# Mutational analysis of a minibinder against a Streptomyces acyl carrier protein

The binding site on this Streptomyces acyl carrier protein poses a problem of mixed chemistry. Nonpolar side chains, including Leu44, Val54, Phe70 and Leu74, lie among the acidic Asp49, Glu61 and Glu67 and the basic Arg75. A binder has to cover the hydrophobic surface while accommodating charges of both signs. All structures and outcomes described here are model predictions, and none has been checked by experiment.

Target sequence: MGPLSSGESDVNRLDAAQEITTESVRLLLADILGTEIFDDLTFLSQGGDSYHAVLVVERVEELWGIEADFTAVLRSTPGELAEALGAATRPS

Starting binder, a 64-residue minibinder: SEEESEEAYKRYMKEYRKEQRLEYIKLFIKIKGEHPGLSNEEILDIVEAEFEKWIEEQEKKFKQ

Co-folded model of the target and the binder:
């Protein structure tokens, strides 16, 4: 395994987004679903399924170190999910 | 140490949640195949009811 095998994924560009926002979440979802993602539609209503949601949970942990709530991912709009993830990074 | 015990518990619970998500996916696929005309939101409602039963069965085993 040479040192050249790392750093080539789109994940690094999403890390540069730096904040959990509706836009950064929408881009993450679009990357996983492979489709245009609308900010006013829920994940389920725009083609997301439970398999996609697992990928989202894994990607959110990679990007932000948060374990997203799997069922919240399924039922949320990008904005609702961004708010839930932002709350998870802040002490309440 | 308490840190080691806390980390072991967190790792165990994290793995358990992964197993729960896998069971959820299996149920979602099954129910979607049985109800191809329903929206994913409607299918998820059925899945959640079935998953709750699965959870209750696990909790019964633990209490015994």
């Amino acid at each position: 395994m040479g040192p050249l095998s790392s750093g080539e994924s789109d994940v690094n560009r999403l890390d540069a987004a730096q904040e959990i926002t509706t836009e950064s979440v929408r881009l993450l979802l679009a990357d996983i679903l492979g489709t245009e993602i609308f900010d006013d539609l829920t994940f389920l209503s725009q083609g997301g399924d439970s398999y996609h949601a697992v990928l989202v949970v894994e990607r959110v942990e990679e990007l932000w170190g948060i374990e997203a709530d799997f069922t919240a991912v399924l039922r949320s709009t990008p904005g609702e999910l961004a708010e839930a993830l932002g709350a998870a990074t802040r002490p309440s | 140490s308490e840190e080691e015990s806390e980390e072991a518990y967190k790792r165990y619970m994290k793995e358990y949640r992964k197993e729960q998500r896998l069971e959820y996916i299996k149920l979602f696929i099954k129910i979607k195949g049985e109800h191809p005309g329903l929206s994913n939101e409607e299918i998820l409602d059925i899945v959640e009811a079935e998953f709750e039963k699965w959870i209750e069965e696990q909790e019964k085993k633990f209490k015994q």

The binder meets the site with two helices. Helix 1 carries the interface residues from Lys14 to Phe28, and helix 2 those from Asn40 to Glu48. Each design is made from the running best, initially the starting binder, and compared with it. Mutations always refer to the binder.

## Lys14→Arg/Arg17→Ile

Lys14→Arg/Arg17→Ile is predicted to be strongly unfavorable for binding. In the starting complex, these helix 1 residues form salt bridges, Lys14 with target Glu61 and Arg17 with target Glu67. The mutant has no reliably modelled binding mode. Arginine preserves the charge at 14, whereas isoleucine cannot pair with a carboxylate, so position 17 is the likelier cause, although this design does not separate the two.

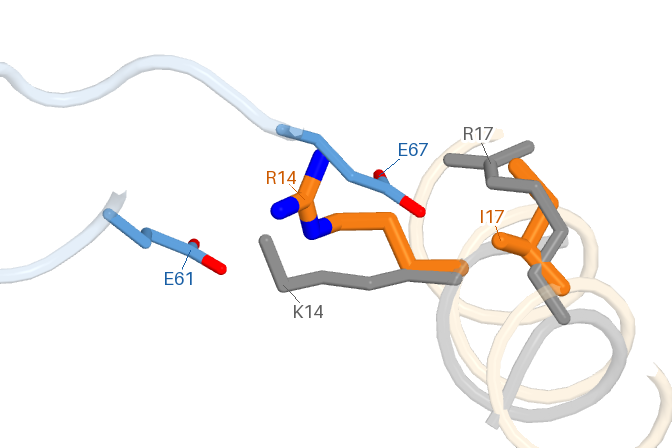
Lys14→Arg/Arg17→Ile is superposed on the earlier pose near target Glu61 and Glu67, with old side chains in gray, new ones in orange and target residues in blue. Dashes in these pictures mark polar contacts in a single prediction; only those that persist from model to model count as bonds in the text.

## Ile25→Phe/Asn40→Arg/Asp45→Gln

For binding to the target, Ile25→Phe/Asn40→Arg/Asp45→Gln is predicted to be highly detrimental. Binder Ile25 rests against target Ser50, Tyr51 and Val54. On helix 2, Asn40 hydrogen-bonds to the backbone of target Gly48, and Asp45 pairs with target Arg75. The mutant cannot be placed with confidence. Added bulk at 25, a much longer side chain at 40 and the loss of charge at 45 could each contribute.

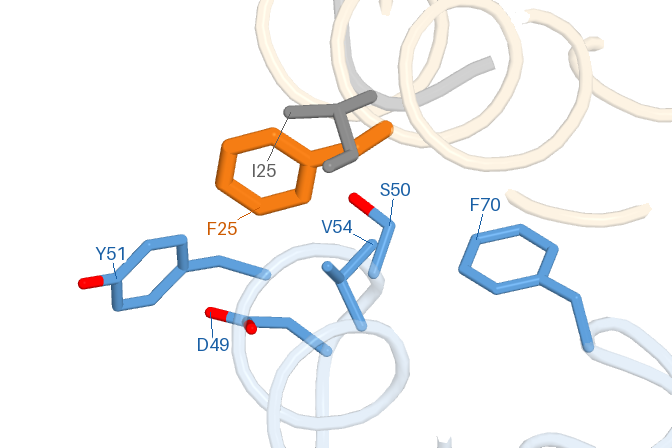
Ile25→Phe is overlaid on the earlier pose beside target Ser50, Tyr51 and Val54.

## Phe28→Ile/Glu41→Ala

The expectation is that Phe28→Ile/Glu41→Ala greatly weakens binding. Phe28, on helix 1, covers target Asp49 and Ser50, while Glu41, on helix 2, leans on target Leu44. Both replacements are smaller, and no dependable complex emerges. Reduced surface coverage is a plausible explanation, but it cannot be assigned to either position.

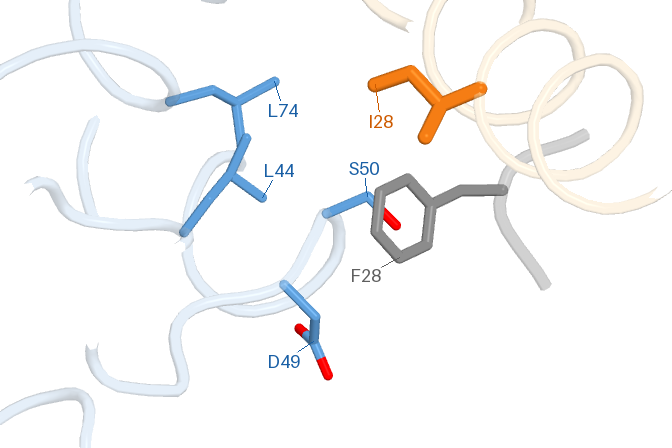
Phe28→Ile is shown with target Leu44, Asp49, Ser50 and Leu74.

## Arg17→His

Introducing Arg17→His is predicted to lower binding. The original arginine forms a salt bridge with target Glu67, and with histidine the binder's placement becomes uncertain. Histidine is shorter and mostly uncharged at neutral pH, which suggests that this position needs the reach of arginine, its positive charge, or both.

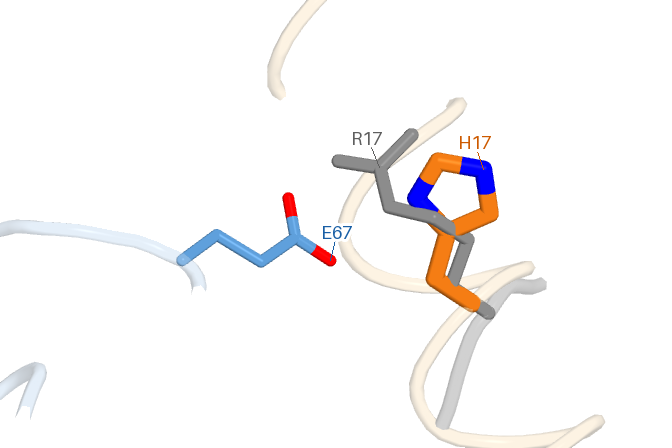
Arg17→His is shown with target Glu67.

## Phe28→His/Glu48→Asp

Introduced into this binder, Phe28→His/Glu48→Asp is a predicted setback for binding. Before mutation, Phe28 lies over target Asp49 and Ser50, and Glu48 on helix 2 pairs with target Arg75. Afterwards, no well-defined pose is found. Histidine offers a smaller, more polar ring, and aspartate holds its charge one methylene closer to the backbone. Either change might loosen the fit.

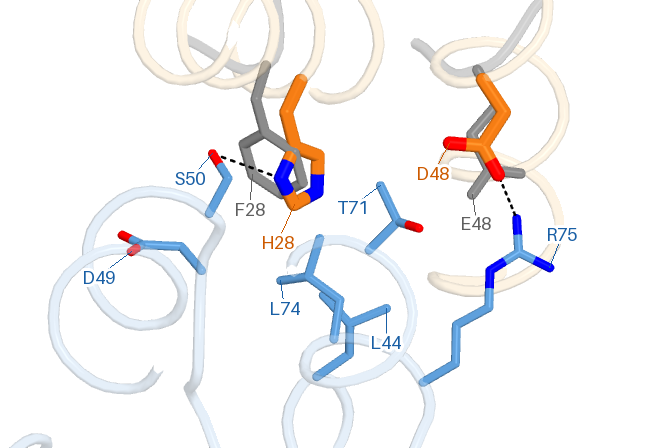
Phe28→His/Glu48→Asp is shown with target residues including Asp49, Ser50 and Arg75.

## Ile25→Lys

Ile25→Lys has a strongly unfavorable predicted effect on binding. The isoleucine contacts target Ser50, Tyr51 and Val54, and the lysine variant yields no trustworthy complex. These target residues offer no countercharge, so the cost may come from confining a long, charged side chain against a neutral surface.

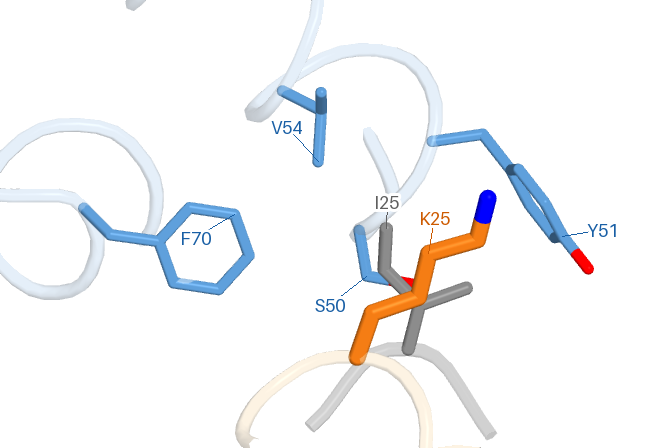
Ile25→Lys is shown with target Ser50, Tyr51, Val54 and Phe70.

## Arg17→Asp

For binding to the target, Arg17→Asp is computed to be severely detrimental. It replaces a salt-bridge partner of target Glu67 with a short side chain of the same charge as the glutamate, and the binding mode is left unresolved. The penalty exceeds that of histidine, consistent with repulsion adding to the loss of the ion pair.

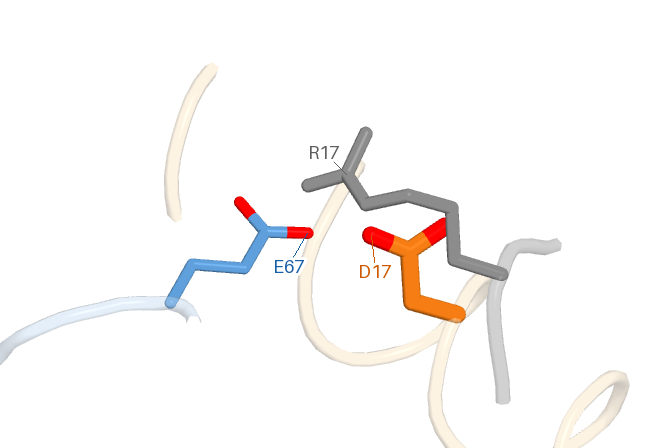
Arg17→Asp is shown beside target Glu67.

## Arg21→Ile/Tyr24→Phe/Glu41→Asp

Arg21→Ile/Tyr24→Phe/Glu41→Asp is expected to weaken binding sharply. Arg21, on helix 1, both lies against target Val54 and Phe70 and forms a salt bridge with target Glu67. Binder Tyr24 also touches Phe70, and Glu41 contacts target Leu44. The mutant has no credible pose. Isoleucine at 21 is the most drastic change chemically, but removing the hydroxyl at 24 or shortening residue 41 may also matter.

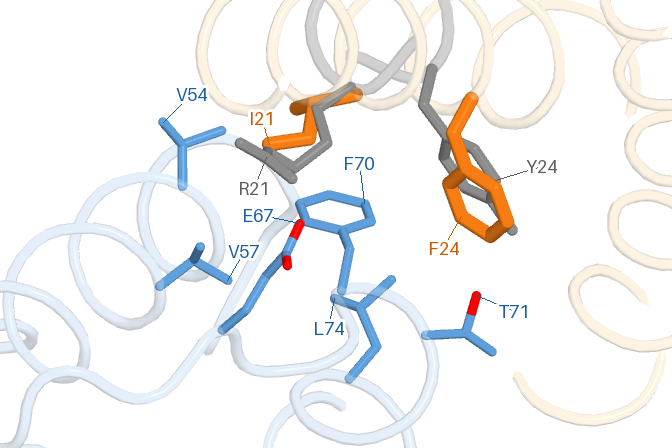
Arg21→Ile/Tyr24→Phe is shown with target residues including Val54, Glu67 and Phe70.

## Arg21→Tyr/Glu41→Tyr

Introducing Arg21→Tyr/Glu41→Tyr is predicted to lower binding substantially. Rigid rings replace the flexible side chains that contact target Val54, Phe70 and Glu67 from position 21 and target Leu44 from position 41. Again the complex is poorly defined. Both designs that replace Arg21 remove its charge, in keeping with a role for its salt bridge, but both also alter Glu41, so the cause remains open.

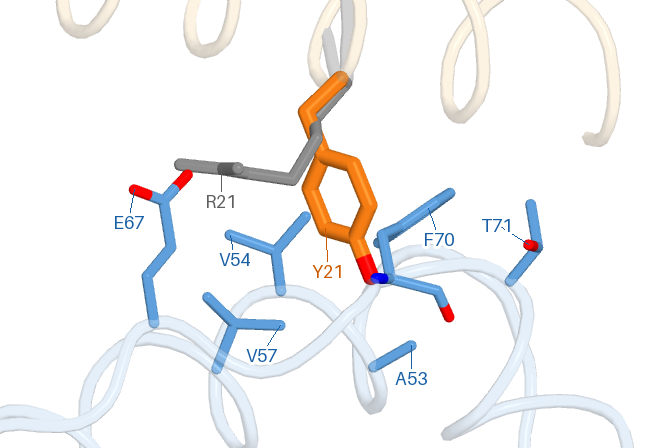
Arg21→Tyr is overlaid on the earlier pose near target Val54, Val57, Glu67 and Phe70.

## Phe28→Tyr

Introduced into this binder, Phe28→Tyr is a major setback for predicted binding. The ring that covers target Asp49 and Ser50 gains only a hydroxyl, yet the binder no longer docks convincingly. The site may lack room for that group or a suitable partner for it. Together with the isoleucine and histidine designs, this suggests a preference for the particular shape and nonpolar character of phenylalanine.

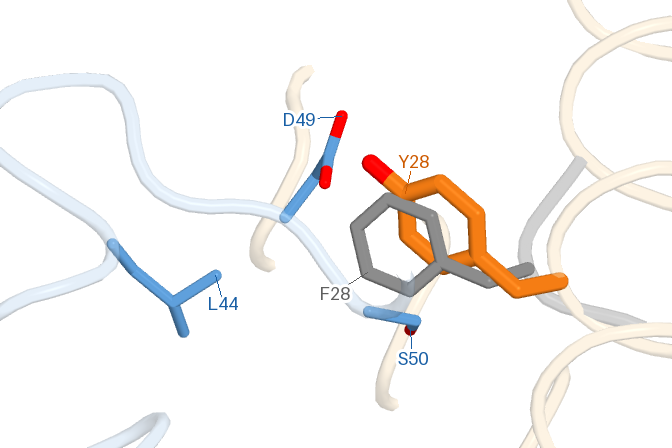
Phe28→Tyr is shown with target Leu44, Asp49 and Ser50.

## Ile25→Val/Lys32→Arg

Ile25→Val/Lys32→Arg is predicted to be favorable for binding. Valine keeps the contacts with target Ser50 and Tyr51 but gives up the one with Val54. Farther along helix 1, Lys32 has no persistent target contact, whereas Arg32 forms a salt bridge with target Asp49. The new ion pair is an attractive explanation, though the smaller residue at 25 may also ease the fit. Both mutations are carried forward as the running best.

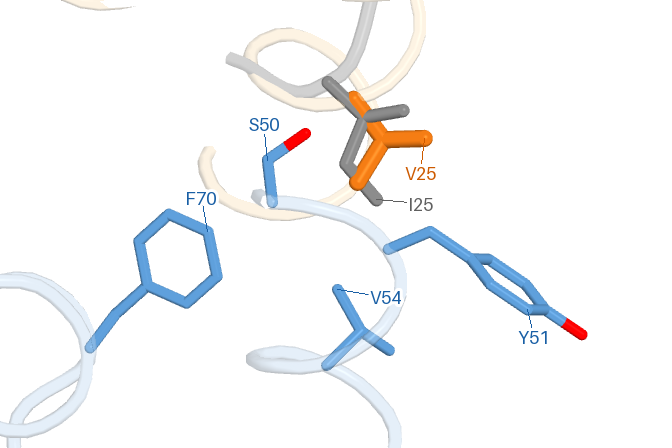
Ile25→Val is shown with target Ser50, Tyr51, Val54 and Phe70.

## Lys14→His

For binding to the target, Lys14→His is predicted to be roughly neutral. In the running best, Lys14 forms salt bridges with target Glu61 and Glu67. Histidine instead hydrogen-bonds to Glu61 and rests against it, which appears to compensate. Position 14 thus tolerates a substitution that is costly at 17. The running best is unchanged.

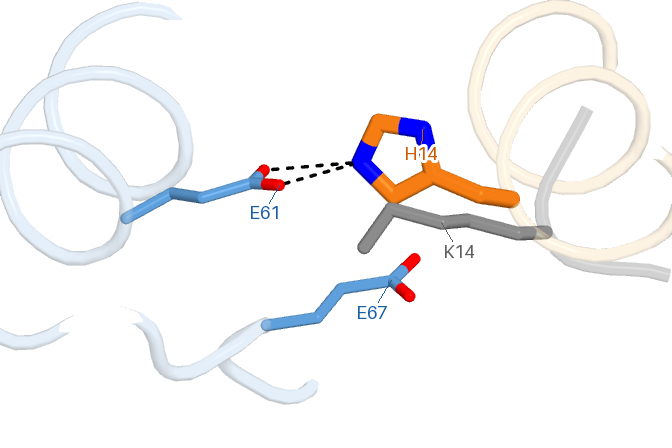
Lys14→His is shown with target Glu61 and Glu67.

## Phe51→Trp

The prediction is that Phe51→Trp strengthens binding. Neither the old nor the new side chain at this helix 2 position touches the target consistently, so the contacts do not explain the gain. An effect of the larger ring on the binder's own packing is possible but unestablished. Trp51 joins the running best.

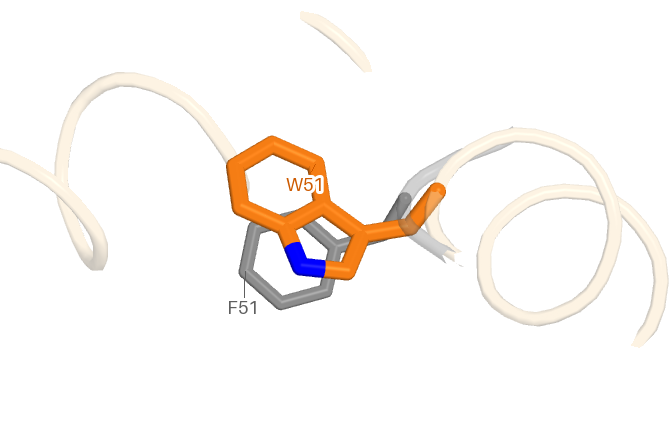
Phe51→Trp is shown with no target residue close enough to be drawn.

## Val25→Ala/Leu44→Ile/Glu48→Arg

Introducing Val25→Ala/Leu44→Ile/Glu48→Arg is expected to lower binding. Alanine at 25 still meets target Ser50 and Tyr51. Binder Leu44, on helix 2, contacts target Leu44, Leu74 and Arg75, and isoleucine retains only the leucine contacts. Arg48 merely grazes target Arg75, where Glu48 forms a salt bridge, and the bridge from binder Asp45 to Arg75 also disappears. Placing a positive charge beside Arg75 is the most plausible cause, although it is not tested alone. The running best stands.

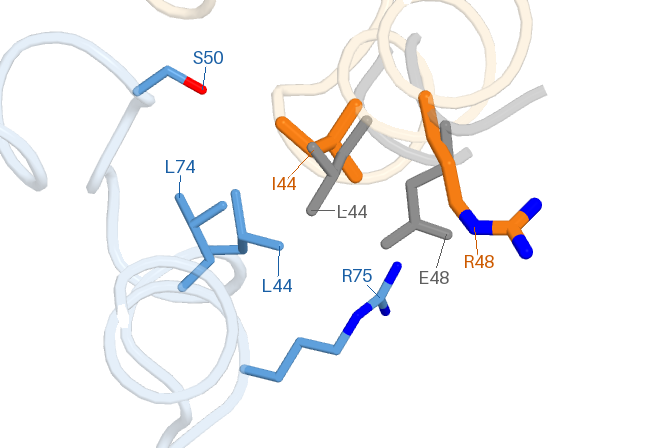
Leu44→Ile/Glu48→Arg is shown with target Leu44, Ser50, Leu74 and Arg75.

## Lys14→Ser/Phe28→Asn/Leu44→Met

Introduced into this binder, Lys14→Ser/Phe28→Asn/Leu44→Met is a large predicted setback for binding. The original residues engage target Glu61 and Glu67 from position 14, Asp49 and Ser50 from 28, and Leu44, Leu74 and Arg75 from 44. No reliable arrangement is obtained for the mutant. The result matches the other replacements of Phe28, but serine's short reach or methionine's flexibility could share responsibility.

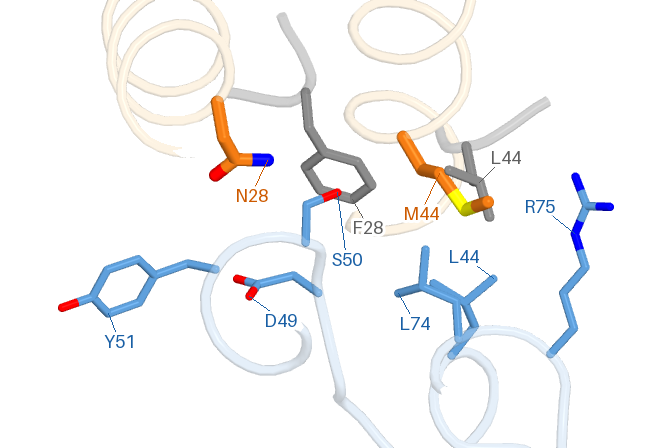
Leu44→Met/Phe28→Asn is shown with target residues including Leu44, Asp49, Ser50 and Leu74.

## Lys14→His/Leu27→Ile/Leu44→Ala

Lys14→His/Leu27→Ile/Leu44→Ala is predicted to be strongly favorable for binding. His14 exchanges the lysine's salt bridges for a hydrogen bond to target Glu61 and packing against Glu67. Position 27, on helix 1, makes no lasting target contact before or after. Binder Ala44 still touches target Leu44 but no longer reaches Leu74 or Arg75. Elsewhere, binder Tyr24 gains contacts with target Ser50 and Leu74, and Trp51 now reaches target Thr71, while Val25 loses contact with target Tyr51.

One interpretation is that the smaller residue at 44 lets the binder's aromatic side chains settle closer to the target. The near-neutral result for Lys14→His in an earlier background points toward the other mutations, but neither is isolated. All three enter the running best.

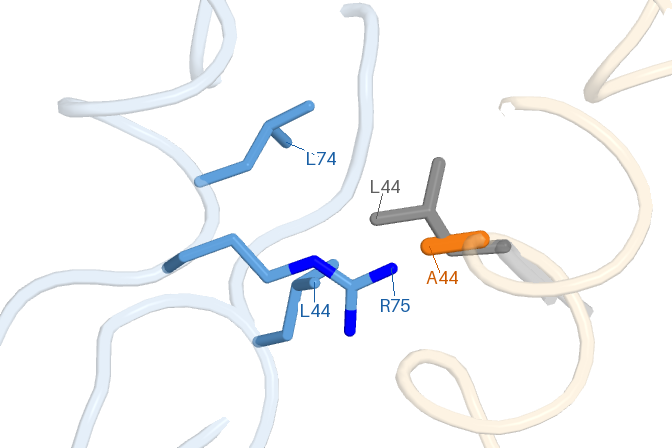
Leu44→Ala is shown with target Leu44, Leu74 and Arg75.

## Ile31→Val

For binding to the target, Ile31→Val is computed to be essentially neutral. Neither side chain at this helix 1 position maintains contact with the target, so removing a methyl group plausibly has little consequence. The running best keeps Ile31.

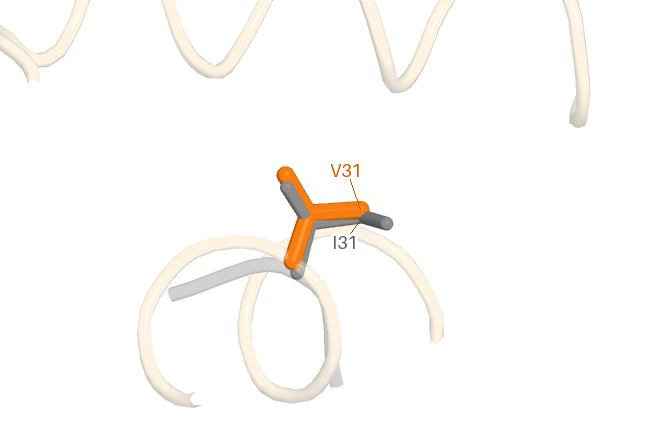
Ile31→Val is shown with no target residue near enough to appear.

## Final design and requirements of the site

The best design overall carries Lys14→His/Ile25→Val/Leu27→Ile/Lys32→Arg/Leu44→Ala/Phe51→Trp. It is predicted to bind far better than the starting binder, and its interface is modelled with confidence.

Final sequence: SEEESEEAYKRYMHEYRKEQRLEYVKIFIKIRGEHPGLSNEEIADIVEAEWEKWIEEQEKKFKQ

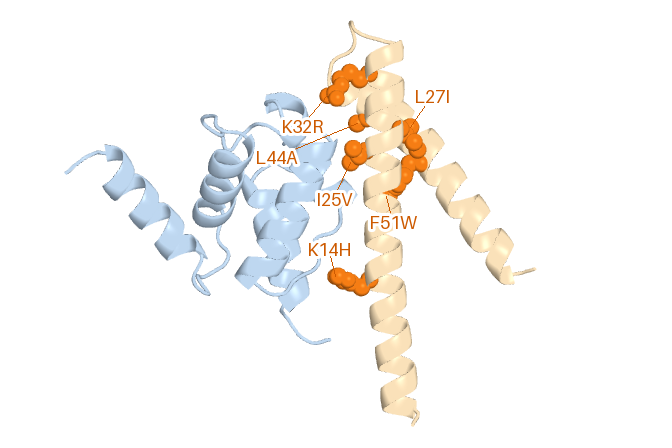
The final complex is shown with the target in pale blue, the binder in pale orange and the side chains that differ from the start as orange spheres.

The predictions favor charges matched to each part of the site. On helix 1, Arg17 and Arg21 pair with target Glu67, and Arg32 pairs with target Asp49. Position 14 accepts lysine or histidine opposite target Glu61. On helix 2, the acidic Asp45 and Glu48 engage target Arg75, Asn40 hydrogen-bonds to the backbone of target Gly48, and Glu41 hydrogen-bonds to target Thr42 while contacting target Leu44 and Ser45.

For packing, the models favor phenylalanine at 28 over target Asp49 and Ser50, tyrosine at 24 against target Ser50, Phe70 and Leu74, and tryptophan at 51 near target Thr71. The long side chain of Arg21 also covers target Val57 and Phe70. Small nonpolar residues, valine at 25 and alanine at 44, complete the best interface, although each arrives with other mutations.

The clearest changes to avoid, according to the predictions, are histidine or aspartate at 17, lysine at 25 and even the conservative tyrosine at 28. Combined mutations give less direct evidence against replacing Arg21, enlarging residue 25 or placing a positive charge opposite target Arg75.